Scientist: The target is the OsmC protein: MSITKKASAHWEGDLKTGIGSISTETGVLREAPYGFKARFEGGRGTNPEELIGAAHAGCFSMAFSMILGEAGLKADSIDTNAEVTLDQVDGGFAITAVHLILKARIPGASQQQFDELSQKAKEGCPVSKVLNARISLEATLLG

The starting minibinder is: DDDDKDEKAVLMAAMGMFTIAKIAILAKAEGASKEDIKALRKLMRKIFDWQASESKNKENIEWLRKIYEEYDKIMEELINS

Here is the predicted structure of the unmutated complex.
């Protein structure tokens, strides 16, 4: 049995001055950059995999922004979705995969730079490093 | 060089823990269960443990530990509230 839940993060700007927001499939978090914007939309049942997906998408977006900055690039926007797969395993359930879906608008970035730096962000992201799950990335440079 | 890379890795870990703590606060306010918050707390601990095991700079580890302890205290309060 497999269950997939979705979450997303949006980031504008570089690491130091950027603004981020986080959203969940159920709407518990809805474009909530620093507050409880979706507060009264909550209570529809979030779950650990959805929240871990939000954390992964958010951490990935910040890691990508930092890596872009190291290369002299600044994104106009970074939008990351995380699809977290929960599978039944011996004695319970485990997160077995996270599929990250990145869409970014980055003036001045070549496609080759984008591909290399987004892959570096996937591998360097703290959440990617500590999850015992297969991490995959689908990255699209907008523009 | 190596100290610069360590500083950036530690900063990234701290930002990951901050993001997790922020999500936990927002989720709790919207009715997330204790079990949901515990899962986030565990993820945050794994990030700290990983980065602490990778870092060779004692001052950076100490700085990160203090950040972790502050956020872990917040997670504990969310779970027990």
């Amino acid at each position: 049995m497999s269950i997939t839940k979705k979450a997303s993060a949006h980031w504008e700007g570089d690491l130091k001055t950027g603004i981020g927001s986080i959203s969940t499939e159920t709407g518990v978090l809805r474009e909530a950059p620093y507050g409880f914007k979706a507060r009264f939309e909550g209570g529809r049942g979030t779950n650990p995999e959805e929240l871990i997906g939000a954390a992964h998408a958010g951490c990935f977006s910040m890691a990508f922004s930092m890596i872009l900055g190291e290369a002299g690039l600044k994104a106009d926007s970074i939008d990351t979705n995380a699809e977290v797969t929960l599978d039944q395993v011996d004695g319970g359930f485990a997160i077995t995969a996270v599929h990250l879906i990145l869409k970014a608008r980055i003036p001045g970035a070549s496609q080759q730079q984008f591909d290399e730096l987004s892959q570096k962000a996937k591998e360097g992201c703290p959440v990617s490093k500590v999850l015992n799950a297969r991490i995959s990335l689908e990255a699209t440079l907008l523009g | 060089d190596d100290d610069d890379k360590d500083e950036k890795a530690v900063l990234m870990a701290a930002m990951g823990m901050f993001t997790i703590a922020k999500i936990a606060i927002l989720a709790k306010a919207e009715g997330a269960s204790k079990e949901d918050i515990k899962a986030l707390r565990k993820l945050m601990r794994k990030i700290f443990d990983w980065q602490a095991s990778e870092s060779k700079n004692k001052e950076n580890i100490e700085w990160l530990r203090k950040i972790y302890e502050e956020y872990d205290k917040i997670m504990e309060e969310l779970i027990n509230s």

All structures and binding effects here are computed predictions, with no experimental measurements behind them.

Is the candidate with L26K, L40D and L43I likely to gain or lose affinity?

Colleague: It is predicted to lose affinity. Binder L26, in helix 1, rests against target L29, while L40 and L43, in helix 2, cover target L51, I52 and V127. The candidate has no reliable pose. Charges may suit these greasy surfaces poorly, but no edit is isolated.

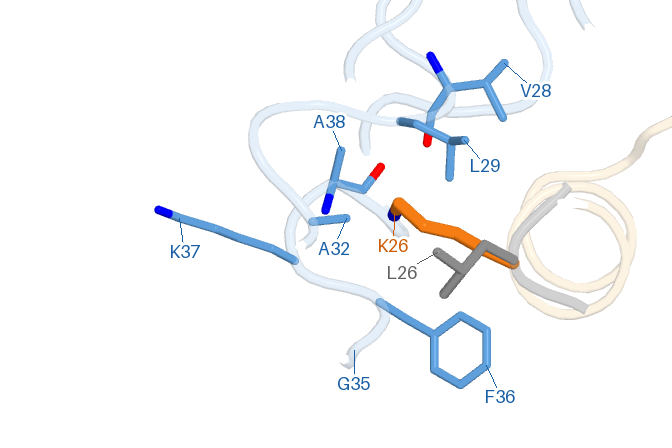
L26K overlaid on the template's pose near target L29 and F36, with the old side chain gray, the new one orange and target residues blue. Throughout, dashed lines are the polar contacts of just the one model drawn; the discussion ignores those that don't recur across predictions.

Scientist: Imagine A13H with L40M. How would affinity compare?

Colleague: Lower than the template's, by prediction. Binder A13, in helix 1, grazes target P126, and L40 meets target L51. Longer side chains might crowd either spot, but the candidate cannot be placed with confidence.

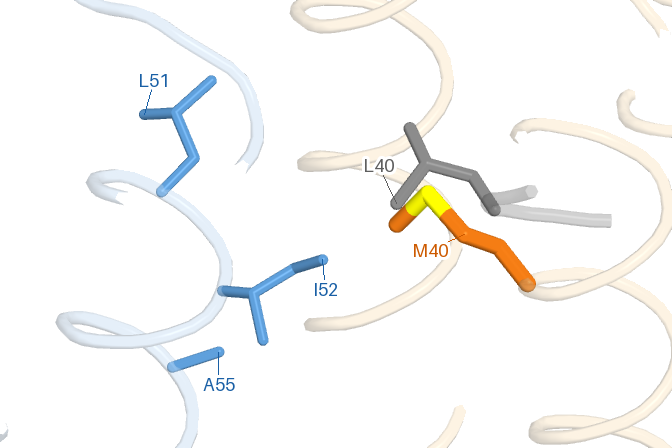
L40M beside target L51, I52 and A55.

Scientist: Does A13V alone strengthen the hold?

Colleague: No, modelled binding weakens, and the pose is uncertain. Alanine's light contact with target P126 may mean there is little room for a branched side chain.

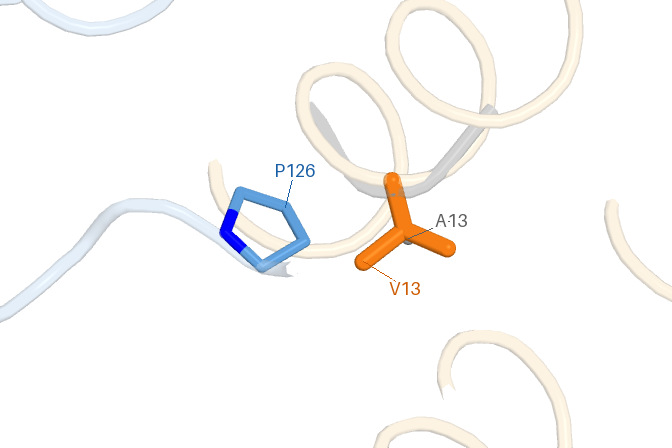
A13V beside target P126.

Scientist: Does E30K enhance affinity?

Colleague: Yes, predicted affinity is enhanced, so this becomes the template. Late in helix 1, lysine keeps glutamate's contacts with target V28 and G42 but loses the backbone hydrogen bond to G43. Binder K22 also leaves target Y34. These contacts don't explain the gain.

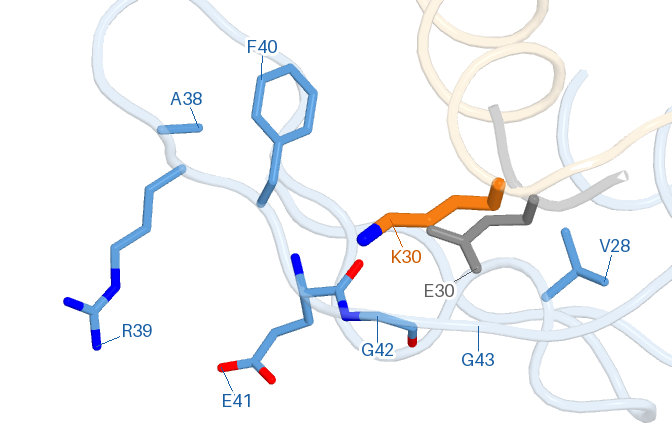
E30K near target V28, G42 and G43.

Scientist: Is W50Y enhancing, neutral or detrimental?

Colleague: Detrimental, in the prediction. Binder W50, in helix 2, lies against target K129 and V130. Tyrosine's smaller ring might cover them less well, though no dependable pose emerges to check that.

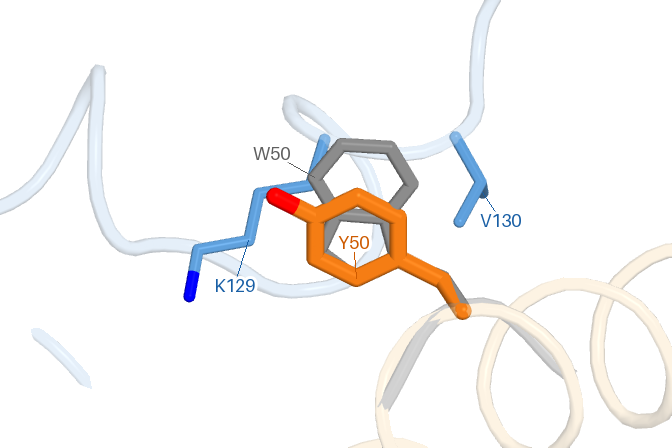
W50Y beside target K129 and V130.

Scientist: Would D36A gain or lose affinity?

Colleague: Likely neither; computed affinity holds, and the template stays. In helix 2, binder D36 hydrogen-bonds to target T46 and touches N47 and L51. Alanine gives up that bond but nestles against target N47, P48 and L51, suggesting the bond is dispensable here.

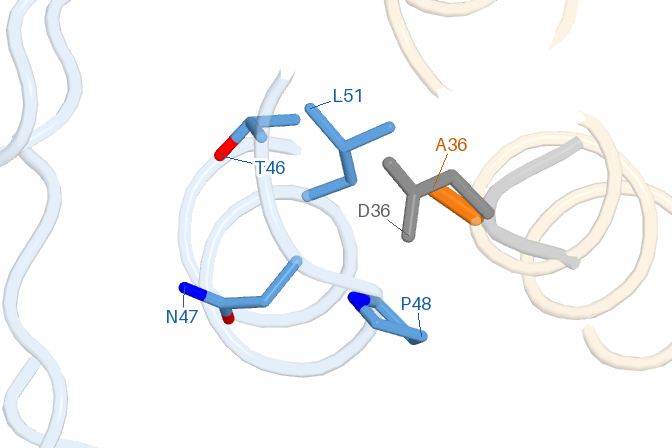
D36A among target T46, N47, P48 and L51.

Scientist: How would a candidate with M15F and L40M compare?

Colleague: Its predicted affinity is far lower, with no trustworthy pose. Binder M15, in helix 1, fits against target L15 and M62, where a rigid ring may adapt less well than methionine. L40M, facing target L51, could share the blame.

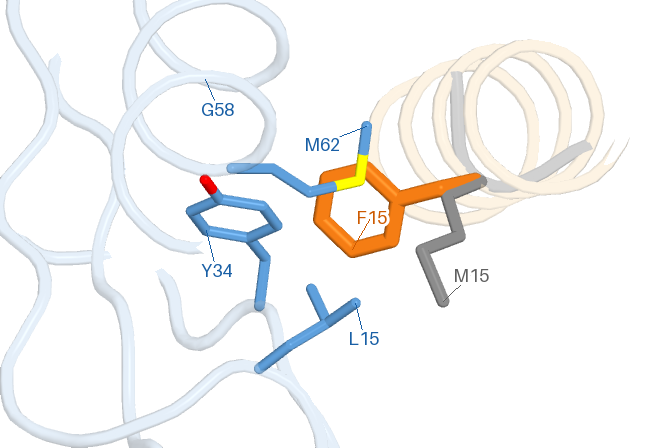
M15F overlaid on the template's pose near target L15 and M62.

Scientist: Do F18K, L26V and W50Y together strengthen the hold?

Colleague: Yes, modelled binding strengthens, and all three enter the template. In helix 1, binder position 18 gives up target F36 without finding a steady partner, and position 26 moves from target F40 to L29. Y50 keeps tryptophan's contacts with target K129 and V130. Since W50Y alone fared worse, its companions may compensate or change its setting.

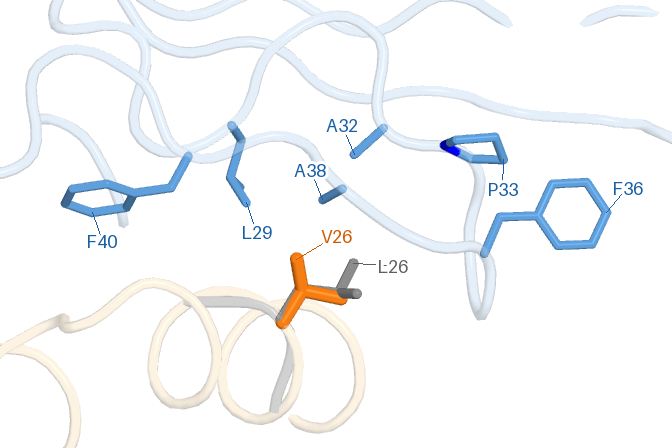
L26V near target L29, F36 and F40.

Scientist: Does K30N improve on that template?

Colleague: No, predicted affinity is diminished. Binder K30 now leans on target F40. Asparagine trades that for hydrogen bonds to the backbone of target V28 and G43. Meanwhile binder D36 loses its bond to target T46, and binder A39 leaves target P48. The new bonds apparently don't repay those losses.

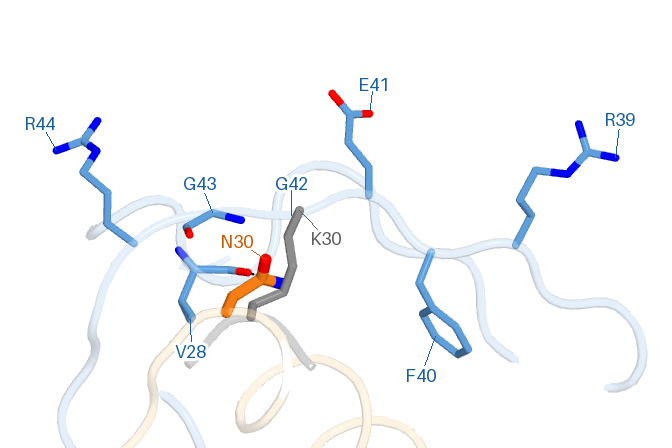
K30N near target V28, F40 and G43.

Scientist: How would you classify A13V with A27L?

Colleague: Strongly detrimental, as computed, and the pose is unresolved. Binder A27, in helix 1, sits against target L51, so leucine may overfill that space. But A13V, beside target P126, was already unfavorable alone.

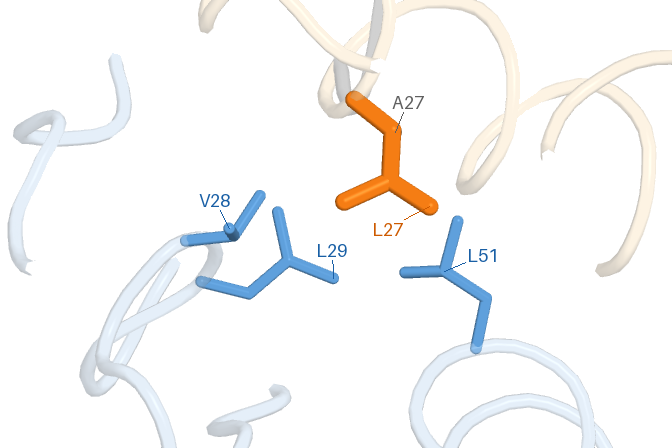
A27L overlaid on the template's pose near target V28, L29 and L51.

Scientist: Are A9Q, V10L and K30N likely to gain or lose affinity?

Colleague: A loss is expected. Binder positions 9 and 10, in helix 1, had no lasting target contact; Q9 just brushes target K129, and L10 finds nothing. N30 exchanges target F40 for V28. K30N is a plausible cause, given its result alone.

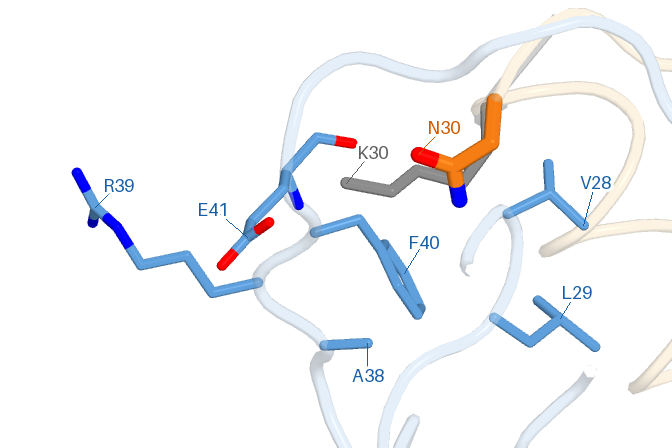
K30N near target V28 and F40.

Scientist: Imagine I20V with K30E. How would that compare?

Colleague: Predicted affinity is higher, making this the template. In helix 1, binder V20 skims target A55 just as isoleucine did, and the restored E30 touches target L29 instead of F40. Either I20V helps in a way the contacts don't show, or the preference at position 30 depends on its surroundings.

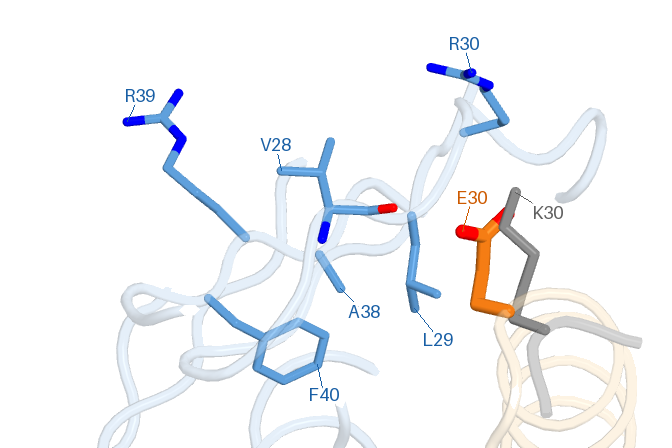
K30E near target L29 and F40.

Scientist: Do I23V and A27I tighten the hold?

Colleague: No, modelled binding is much weaker. Binder I23, in helix 1, reaches target I22, F36, A54 and A55, whereas valine retains only A55. I27 meets target L51 as alanine did. The lost contacts could matter, or the bulkier I27 could be holding the helix away.

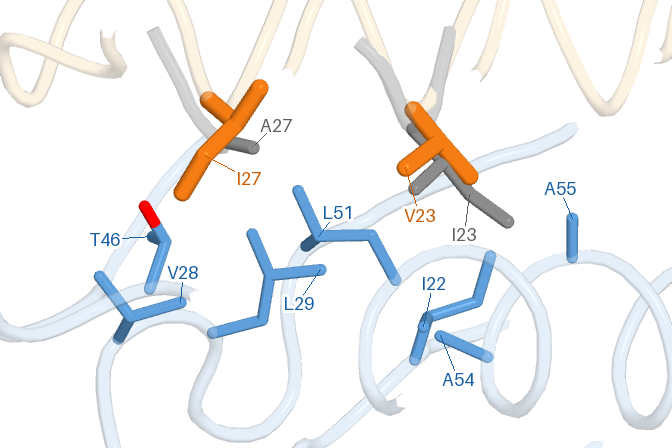
I23V and A27I near target I22, L51, A54 and A55.

Scientist: Do I23T and L40V enhance affinity?

Colleague: Yes, by prediction, and both join the template. The pose shifts. Binder T23 keeps target A54 and A55, swapping I22 and F36 for F40, while V40 stays on target L51. Binder D36 leaves target L51 and gains a hydrogen bond to the backbone of N47. The smaller pair may allow better seating, so shrinking position 23 isn't necessarily harmful.

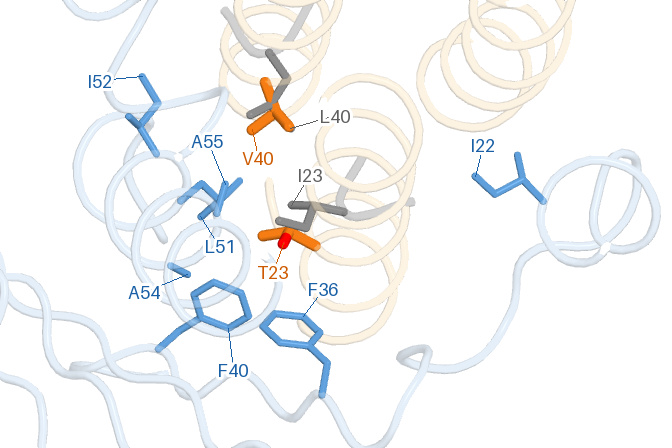
I23T and L40V near target F40, L51, A54 and A55.

Scientist: Are A13G and K22M enhancing, neutral or detrimental?

Colleague: Very detrimental, in the model. Binder G13 still grazes target P126, but glycine may loosen helix 1. In that helix, position 22 switches from target L29 to F36. Binder T23 loses target F40, although binder A32 picks up target T46. Either edit could be responsible.

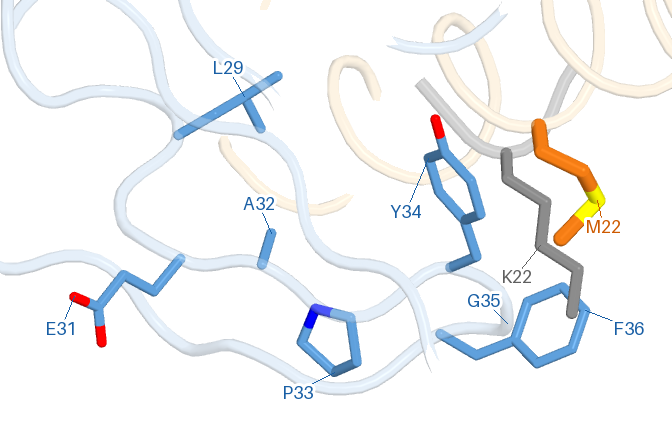
K22M near target L29 and F36.

Scientist: Would E30A with L43V gain or lose affinity?

Colleague: A large loss is predicted. Binder E30 has no stable partner in this template, whereas alanine reaches target V28. V43 adds target I52 to leucine's contact with V127. Yet the pose shifts: binder T23 and A27 both lose target F40, while A27 gains target L29 and binder D36 regains target L51. Leaving F40 may outweigh the additions.

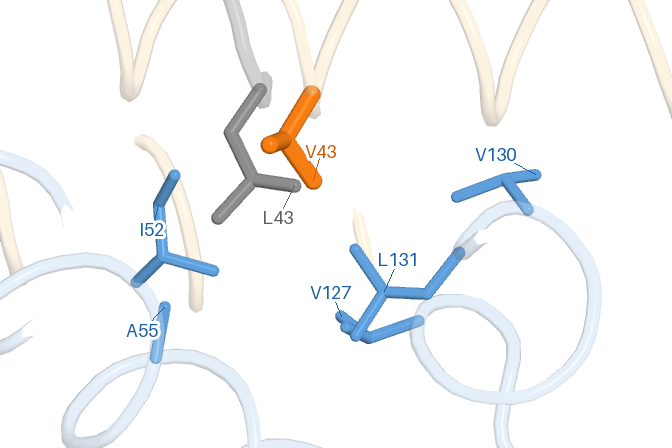
L43V near target I52 and V127.

Scientist: And how would M12Y with V20A compare?

Colleague: Far lower in predicted affinity, with no credible pose. Binder M12, in helix 1, spreads across target M62, A63, M66, I67 and P126, a nonpolar pocket that tyrosine may fit badly. V20 only skims target A55 and V127, but its replacement could contribute too.

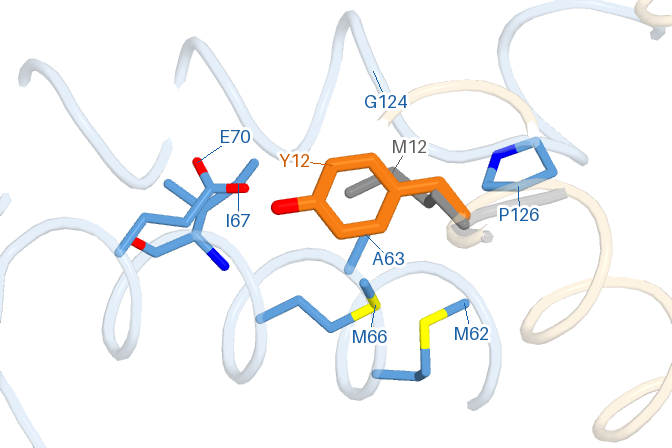
M12Y overlaid on the template's pose near target M62, M66 and P126.

Scientist: Which design is best overall?

Colleague: The template carrying F18K, I20V, I23T, L26V, L40V and W50Y. It is predicted to bind far better than the start, with a confidently modelled interface. Its sequence is: DDDDKDEKAVLMAAMGMKTVAKTAIVAKAEGASKEDIKAVRKLMRKIFDYQASESKNKENIEWLRKIYEEYDKIMEELINS

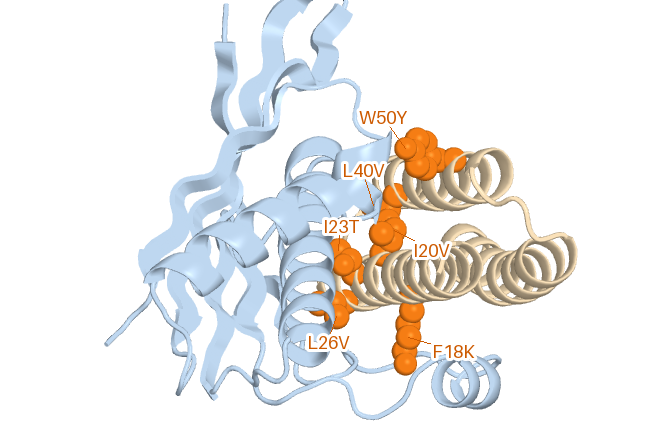
The final complex, with the target pale blue, the binder pale orange and side chains that differ from the start as orange spheres.

Scientist: What does this target want from a binder?

Colleague: The predictions favor a mostly nonpolar face with closely fitted side chains. In helix 1, binder L11 and the flexible M12 and M15 cover the patch around target M62 and M66, and T19 lies over target G58 and C59. Compact T23 and A27 meet target F40, while K22 and I25 touch target L29.

In helix 2, binder V40 meets target L51, and L43, I47 and aromatic Y50 cover the stretch from target P126 to V130. Helix 3 adds aromatic W63 and Y71 against target I19 and I22. Polar links include binder K18's salt bridge to target E25 and binder D36's hydrogen bonds to target T46 and N47, though alanine served as well as D36 earlier.

The predictions favor keeping alanine at binder position 13 and avoiding asparagine at 30. More tentatively, since those edits came in groups, they disfavor aromatic rings at 12 and 15, bulk at 27, charge or extra length at 40, and changes that pull the binder off target F40.